An aspartate in a loop, flanked by a proline and close to a helix rich in aromatic side chains, marks this site on a phage protein from Gualtarvirus. The binder is an antibody Fv. All structures and binding effects here are inferred by computation, not observed.

Target: MYAYAVVYKDKDGYVEYVKNPDTDSYMLYDNNQTAQKAVSFIKEYYKNLLKPKVITKRRFFKKEIIYERIPDVLRNQYKNILNTITVKKVSIL

Starting binder: VH: EVQLVESGGGLVQPKGSLKLSCAASGFTFRFYAMNWVRQAPGKGLEWVARISPEVNSYATYYADSVKDRFTISRDDSQSMLYLQMNNLKTEDTAMYYCVRYDAIIGIPNSGKYFDYWGQGTLVTVSA VL: DIQMTQSTSSLSASLGDRVTISCRASQDVSNYLNWYQQKPDGTVKVLIYYASSLQSGVPSRFSGSGSGTDYSLTISNLEQEDIATYFCQQSKKIPYTFGGGTKLEIK

Folding the sequences together gives this model.
């Protein structure tokens, strides 16, 4: 019997199985199409996290608009998840 | 800026019903699990219910104290969270907070926490 | 269900003090332990998540420690704005549960 798992590769290249944060159970699907929709949803989420934030800052009685970027460590982690997240067919009993 | 604004609180008699709303802005609502947390006057915080995002099939979870009486729901197109409260009891009297959950997937050692809270809406159940 | 206990319900301290608030879980929560601050006006924000990770925008005088069933929040150089009630909360499993809170006052 097979299921479709959501996986990514960690910084060392090892496959990590993604869990549902609500239940702490692995994200497993009974068909590839549903699993691919989940991967696409997660990709959209991480693309959104990688967008620079617009911050309005007051300085010397005037208003400045600057773009805030997330720390490089987090940005690299999010890019890695985005680039490696995929569906893996797995055997279940 | 993330904002969560609750409304719909008020005075209601026991066995009555009330529907709470939470308007979300400043973030992409459909990506987040959303929760209700309540606080009875002079008491601590109590988690009430959670609804998951679409990627997790909108799964719902309830505290035992409200199960079968309360229904959590969401409208992603309008960025709204709801709590339908039926058969209300005096012990349901509390400030009700709309709360965002920080993640859509579980990654080892990632946080699982309530990162943004609304100001609350008061529900009073009194005979 | 996992019960969370904050044995101190009220704490009085002076400006500049270092205070520690304890939290105990009835079973292992594997560092899924968060700390929230509730101001007197009722506003709530997260301070610490995953036992010791500082939320963005929270002053570094707040720190969290602990593991297993025993956790602590430490506030160094206590300031007037730190008057609040502090709640621990486990997020290892549903139902999510909070400690009873520790009210901090400045004398």
């Amino acid at each position: 019997m097979y299921a479709y798992a959501v996986v990514y590769k960690d910084k060392d290249g090892y496959v990590e199985y993604v869990k549902n944060p609500d239940t702490d159970s692995y994200m497993l699907y009974d068909n590839n199409q549903t699993a691919q929709k989940a991967v696409s949803f997660i990709k959209e989420y991480y693309k959104n996290l990688l967008k620079p934030k617009v911050i309005t800052k007051r300085r010397f009685f005037k208003k400045e608009i600057i773009y805030e970027r997330i720390p490089d460590v987090l940005r690299n982690q999010y890019k890695n998840i985005l680039n490696t997240i995929t569906v893996k067919k797995v055997s279940i009993l | 800026e993330v904002q969560l604004v609750e409304s719909g609180g008020g005075l209601v008699q026991p066995k009555g019903s009330l529907k709470l709303s939470c308007a979300a802005s400043g973030f992409t609502f459909r990506f987040y699990a959303m929760n209700w947390v309540r606080q009875a006057p002079g008491k601590g915080l109590e988690w009430v219910a959670r609804i998951s995002p679409e990627v997790n099939s909108y799964a719902t979870y309830y505290a035992d104290s409200v199960k079968d009486r309360f229904t959590i729901s969401r409208d992603d197109s309008q960025s709204m969270l709801y709590l339908q409260m039926n058969n209300l009891k005096t012990e349901d009297t509390a400030m009700y907070y709309c709360v965002r959950y920080d993640a859509i997937i579980g990654i080892p050692n990632s946080g699982k926490y309530f990162d943004y809270w609304g100001q609350g809406t008061l529900v009073t159940v009194s005979a | 269900d996992i019960q969370m206990t904050q044995s101190t319900s009220s704490l009085s301290a002076s400006l500049g003090d270092r205070v520690t608030i304890s939290c105990r879980a009835s079973q292992d929560v594997s560092n899924y332990l968060n700390w929230y601050q509730q101001k007197p006006d009722g506003t709530v924000k997260v301070l610490i998540y995953y036992a010791s990770s500082l939320q963005s925008g929270v002053p570094s005088r707040f720190s969290g420690s602990g593991s297993g069933t025993d956790y602590s929040l430490t506030i160094s150089n206590l300031e007037q704005e730190d008057i609040a009630t502090y709640f621990c909360q486990q997020s290892k499993k549903i139902p999510y549960t909070f400690g009873g809170g520790t009210k901090l006052e400045i004398k």

Numbering runs sequentially along each chain. Binder residues are marked VH or VL, and unmarked residues are the target's. Each step edits the baseline, the best design so far.

Step 1. VH Tyr32 rests on Tyr45, and VH Asn56 hydrogen-bonds to Asn20. What do VH Y32L and N56K do?

Prediction: The result is a far poorer predicted binder, and both edits are dropped. No reliable pose emerges, so contacts cannot explain the loss.

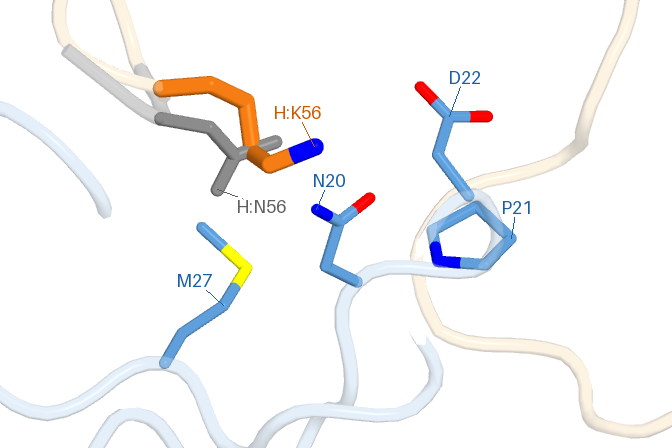
VH N56K near Asn20, Pro21 and Asp22, with the old side chain gray, the new orange and target residues blue. Here and below, any dashes link polar atoms that lie close in one sampled model; the description keeps to bonds found in a majority of the models.

Step 2. VH Phe31 lies against Phe41, Glu44, Tyr45 and Asn48, VH Gly106 bonds backbone to backbone with Lys19, VL Tyr96 grazes Asp22, and VH Ala33 has no steady contact. What follows from VH F31Y, A33G and G106R with VL Y96Q?

Prediction: Predicted binding hardly moves, and the baseline stays. VH Tyr31 keeps the same partners. VH Arg106 forms a salt bridge with Asp24 but nears the positive Lys19, effects that may cancel.

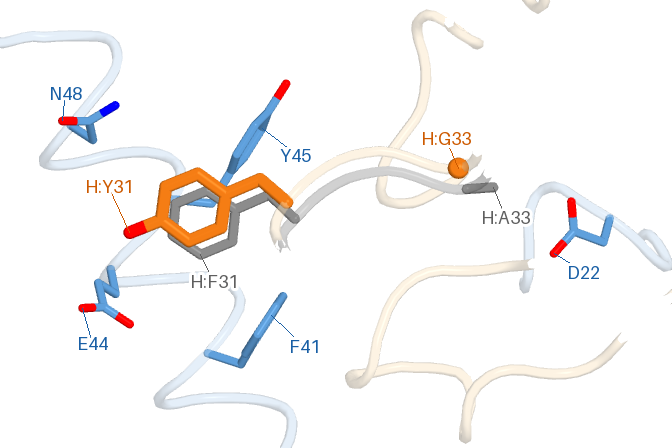
VH F31Y and A33G with Asp22, Phe41 and Tyr45.

Step 3. VH Ile104 contacts Phe41, Ile42 and Tyr45, VH Ile107 skims Tyr8, Tyr46 and Ile81, and VL Ile94 brushes Asp22. How do VH A33V, I104Y and I107V fare with VL I94Y?

Prediction: They make a much poorer predicted binder and are discarded. VH Tyr104 keeps only Tyr45, and the backbone bond to Lys19 disappears. Tyrosine may be too bulky here, though no edit is isolated.

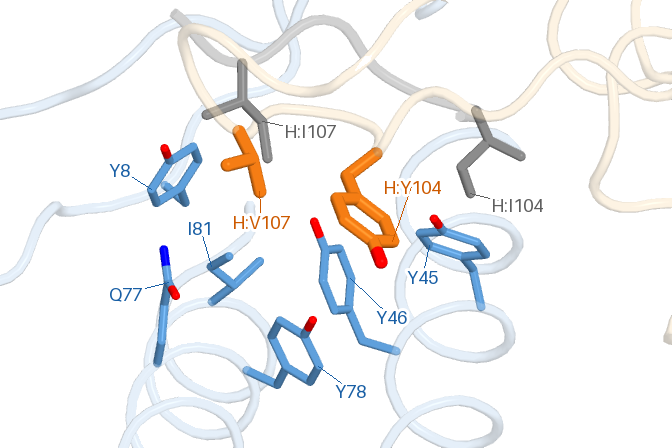
VH I104Y and I107V near Tyr45, Tyr46 and Ile81, with the old binder laid onto the new pose.

Step 4. VH Ala33 lacks a steady partner, and VH Asp102 only grazes Tyr45. What comes of VH A33S and D102N?

Prediction: This is a better predicted binder and becomes the baseline. VH Ser33 and VH Asn56 now hydrogen-bond to Asp22, while VH Asn102 makes no lasting contact. The new bonds or the removal of a negative charge could be responsible.

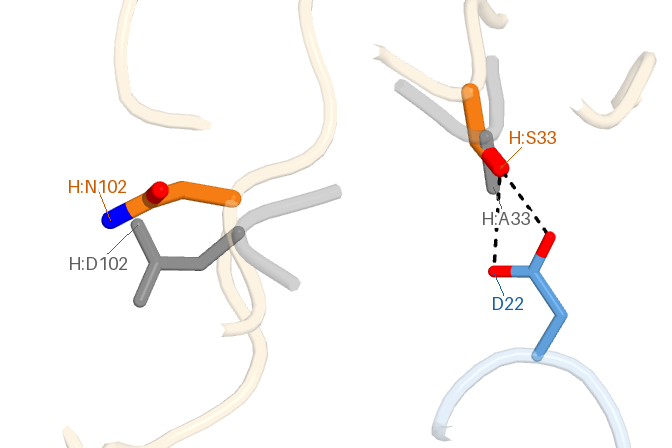
VH A33S and D102N with Asp22.

Step 5. VH Asn56 hydrogen-bonds to Asn20 and Asp22. What does VH N56L do?

Prediction: Leucine gives a better predicted binder and is kept. It settles against Asn20 and Pro21, although VH Ser33 loses its bond to Asp22. A snug nonpolar fit beside the proline probably outweighs hydrogen bonds that water can also supply.

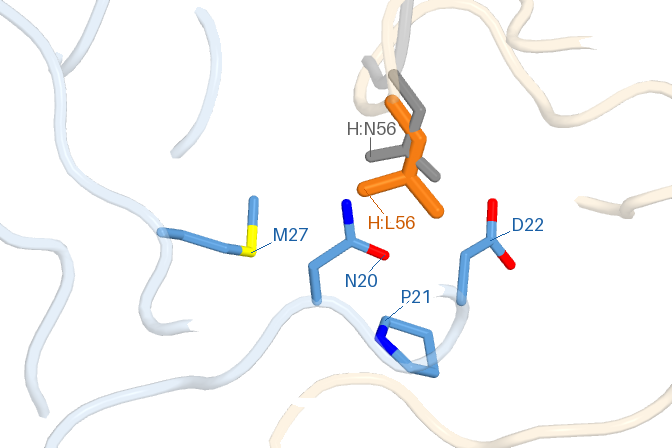
VH N56L beside Asn20, Pro21 and Met27.

Step 6. VH Phe31 lies along the Tyr45 helix, VH Ser52 bonds to Asp22, VH Tyr101 brushes Pro21 and Asp22, and VH Ile107 now contacts Gln77, Tyr78 and Ile81. What about VH F31Y, S52D, Y101R and I107T?

Prediction: A far poorer predicted binder results, so none is kept. VH Arg101 pairs with Asp22, but VH Asp52 brings a like charge beside that aspartate, and VH Thr107 scarcely reaches the target. Repulsion and lost packing are plausible causes.

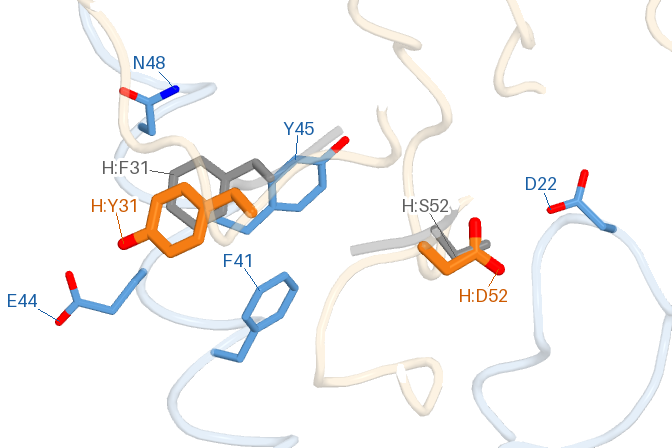
VH F31Y and S52D with Asp22, Phe41 and Tyr45.

Step 7. VH Phe31 and VH Ile107 lean on helices, VH Ala103 skims Pro21 and Tyr45, and VH Tyr116 has no steady partner. How do VH F31G, A103L, I107R and Y116I perform?

Prediction: The baseline stands, as this is a much poorer predicted binder. VH Leu103 meets Pro21 and VH Arg107 bonds to Tyr78, but VH Gly31 gives up nearly all its helix contact, which may outweigh those gains.

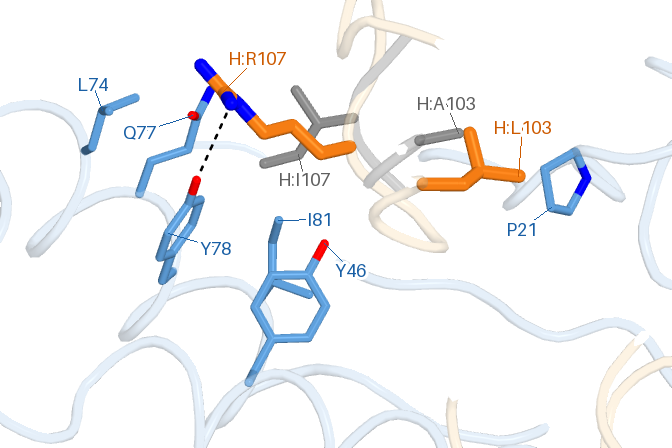
VH I107R and A103L with Pro21, Leu74 and Tyr78.

Step 8. VH Val55 contacts Ala38 and Phe41, and VH Leu56 covers Asn20 and Pro21. VH Ile105 sits among Pro21, Ile42 and Tyr45, while VH Lys112 bonds to the Pro21 backbone. What do VH V55G, L56F, I105T and K112H bring?

Prediction: This poorer predicted binder is set aside. The pose shifts, VH Phe56 moves onto Met27, Phe41 and Ile42, and the edited residues largely release Pro21. Smaller side chains at VH 55 and 105 probably fill this nonpolar surface less well.

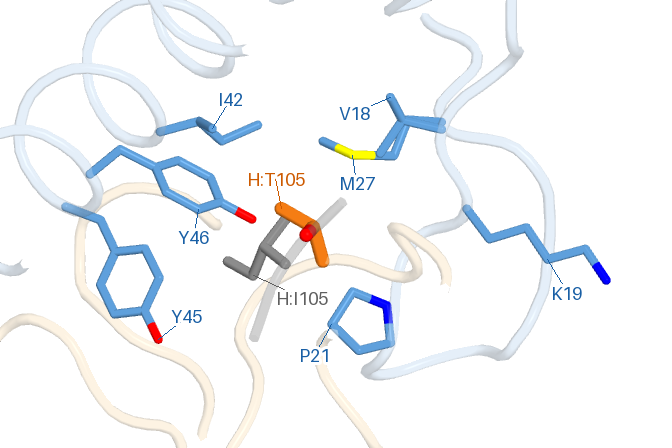
VH I105T among Val18, Pro21, Ile42 and Tyr45.

Step 9. VH Thr28 bonds to Asn48, VH Ile104 touches Tyr45 and Tyr78, VH Ile107 meets Gln77, Tyr78 and Ile81, and VL Tyr96 has no steady contact. What happens with VH T28A, I104H and I107L plus VL Y96L?

Prediction: Together they yield a better predicted binder, the new baseline. VH His104 hydrogen-bonds to Tyr45 and Tyr78 and reaches Leu49, while VH Leu107 adds Tyr46. A closer fit among these tyrosines may repay the lost Asn48 bond, though no single edit can be credited.

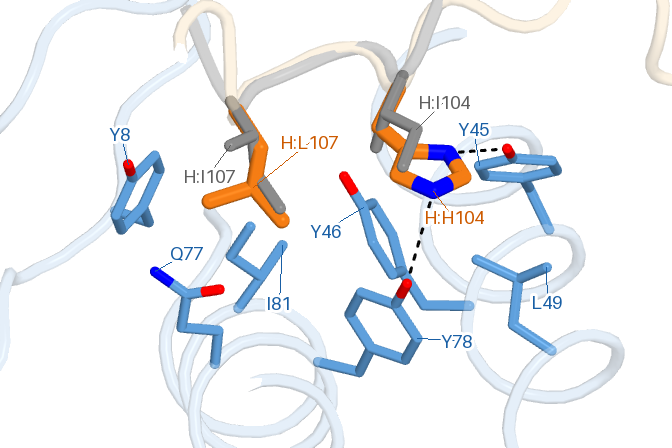
VH I107L and I104H among Tyr45, Tyr46, Leu49 and Tyr78.

Step 10. VL Ile94 just brushes Asp22. Does VL I94V matter?

Prediction: It is an equivalent predicted binder, leaving the baseline in place. Valine loses a contact that probably contributes little.

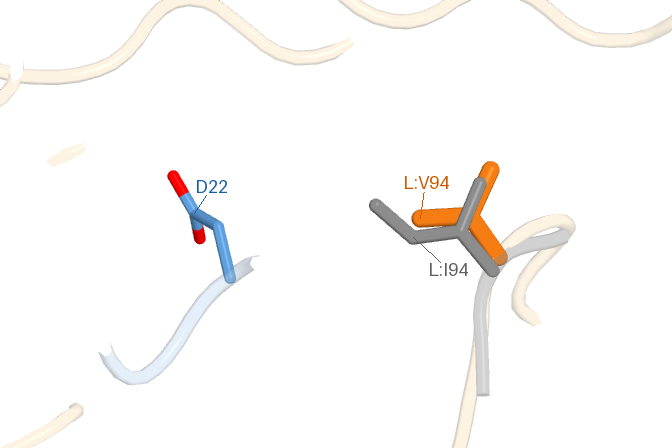
VL I94V near Asp22.

Step 11. VH Arg50 pairs with Asp22, VH Val55 touches Ala38 and Phe41, VH Leu56 covers Asn20, Pro21 and Met27, and VH Lys112 bonds to the Pro21 backbone. Where do VH R50K, V55I, L56M and K112F lead?

Prediction: They produce a far poorer predicted binder and are dropped. The salt bridge survives and VH Ile55 reaches further, but VH Phe112 cannot supply the hydrogen bond, and VH His104 loses packing against Tyr45 and Leu49. Added bulk may unseat the neighboring contacts.

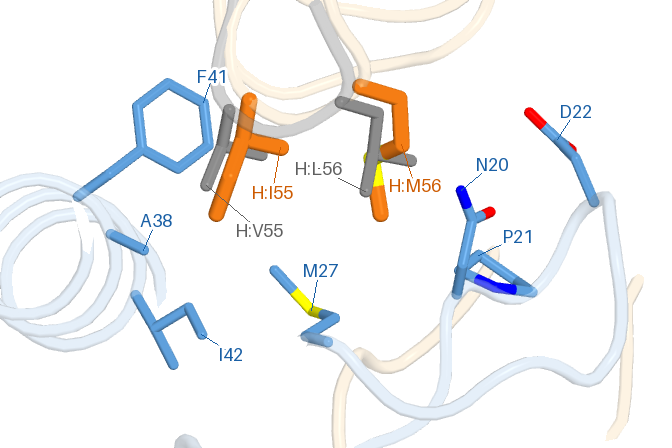
VH V55I and L56M with Pro21, Met27, Ala38 and Phe41.

Step 12. VH Phe31 spans Phe41, Glu44, Tyr45 and Asn48. What is the effect of VH F31V?

Prediction: Valine makes a poorer predicted binder, so phenylalanine stays. VH Val31 misses Asn48, and VH His104 loses its hold on Tyr45 and Leu49. An aromatic ring seems both to cover the helix and to support nearby contacts.

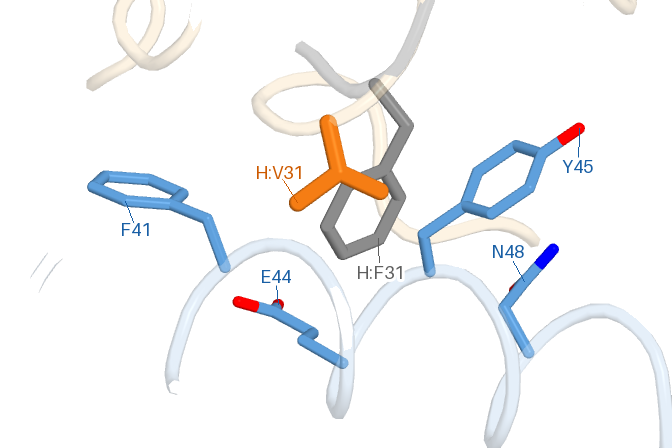
VH F31V against Phe41, Glu44, Tyr45 and Asn48.

Step 13. VH Phe31 covers that helix, VH Arg50 pairs with Asp22, the VH Gly106 backbone bonds to Tyr8, and VH Leu107 contacts Tyr46, Gln77, Tyr78 and Ile81. How do VH F31I, R50G, G106L and L107I fare?

Prediction: The design is a much poorer predicted binder and is discarded. VH Leu106 packs widely, including against Tyr8, Val18 and Ile42, but that apparently cannot offset losing the salt bridge, the ring and some VH 107 contact.

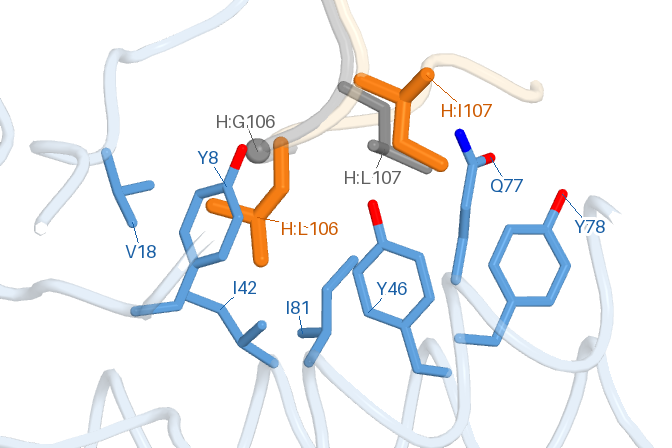
VH G106L and L107I among Tyr8, Tyr46, Tyr78 and Ile81.

Step 14. VH His104 bonds to Tyr45 and Tyr78 and touches Leu49. What does the reversion VH H104I do?

Prediction: It gives a comparable predicted binder, and histidine is retained. VH Ile104 lies against Tyr45, Tyr46 and Leu49. Packing can apparently replace the hydrogen bonds, so histidine alone is unlikely to explain step 9.

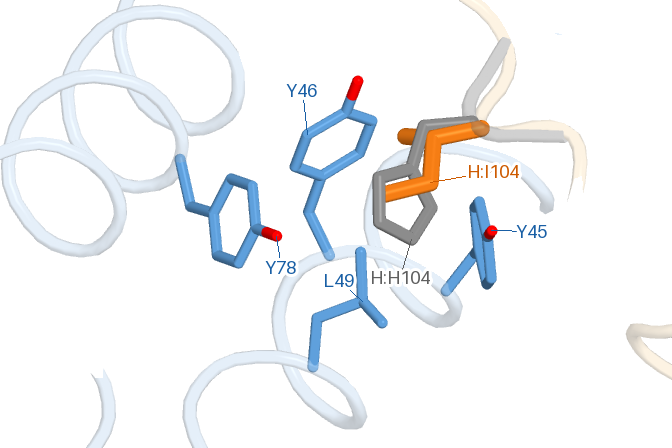
VH H104I with Tyr45, Tyr46, Leu49 and Tyr78.

Step 15. VH Ser52 now only grazes Asp22. What changes with VH S52T?

Prediction: Predicted binding is much the same, and the baseline holds. Threonine also just skims Asp22, so its extra methyl group probably adds little.

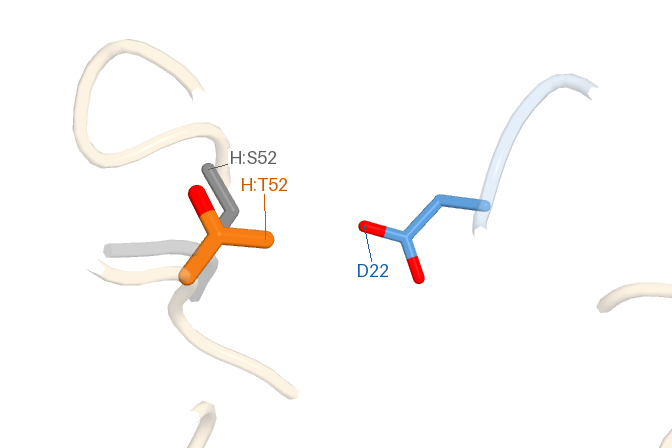
VH S52T beside Asp22.

The best design comes from step 9 and carries VH T28A, A33S, N56L, D102N, I104H and I107L with VL Y96L. It is a far better predicted binder than the start, with a confidently modelled interface.

Final binder: VH: EVQLVESGGGLVQPKGSLKLSCAASGFAFRFYSMNWVRQAPGKGLEWVARISPEVLSYATYYADSVKDRFTISRDDSQSMLYLQMNNLKTEDTAMYYCVRYNAHIGLPNSGKYFDYWGQGTLVTVSA VL: DIQMTQSTSSLSASLGDRVTISCRASQDVSNYLNWYQQKPDGTVKVLIYYASSLQSGVPSRFSGSGSGTDYSLTISNLEQEDIATYFCQQSKKIPLTFGGGTKLEIK

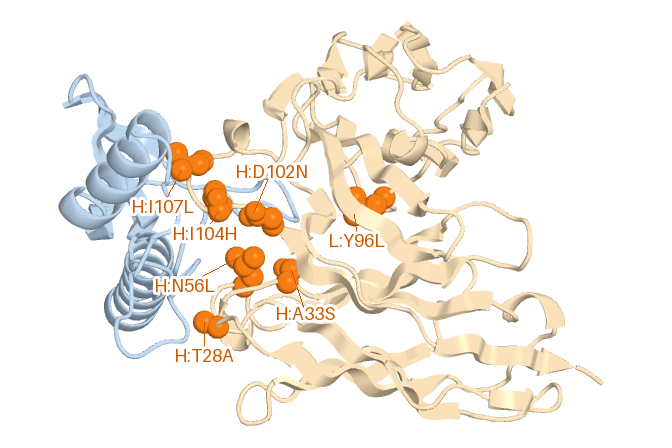
The final complex, target pale blue and binder pale orange, with side chains that differ from the start as orange spheres.

The predictions favor an interface carried by VH. At the target's loop, they favor a positive VH 50 facing Asp22, leucine at VH 56 over Pro21, and lysine at VH 112 bonding to the backbone. Along the helices, they favor an aromatic VH 31, histidine or isoleucine at VH 104, and aliphatic side chains such as VH Val55, VH Ile105 and VH Leu107. Single edits support the choices at VH 31, 56 and 104, while the others rest on combined edits.

The predictions argue against shrinking VH 31 and, less certainly, against a negative charge beside Asp22, tyrosine at VH 104, or polar replacements at VH 105 and 107. New contacts offer little when they cost the hold on Asp22, Pro21 or the Tyr45 helix.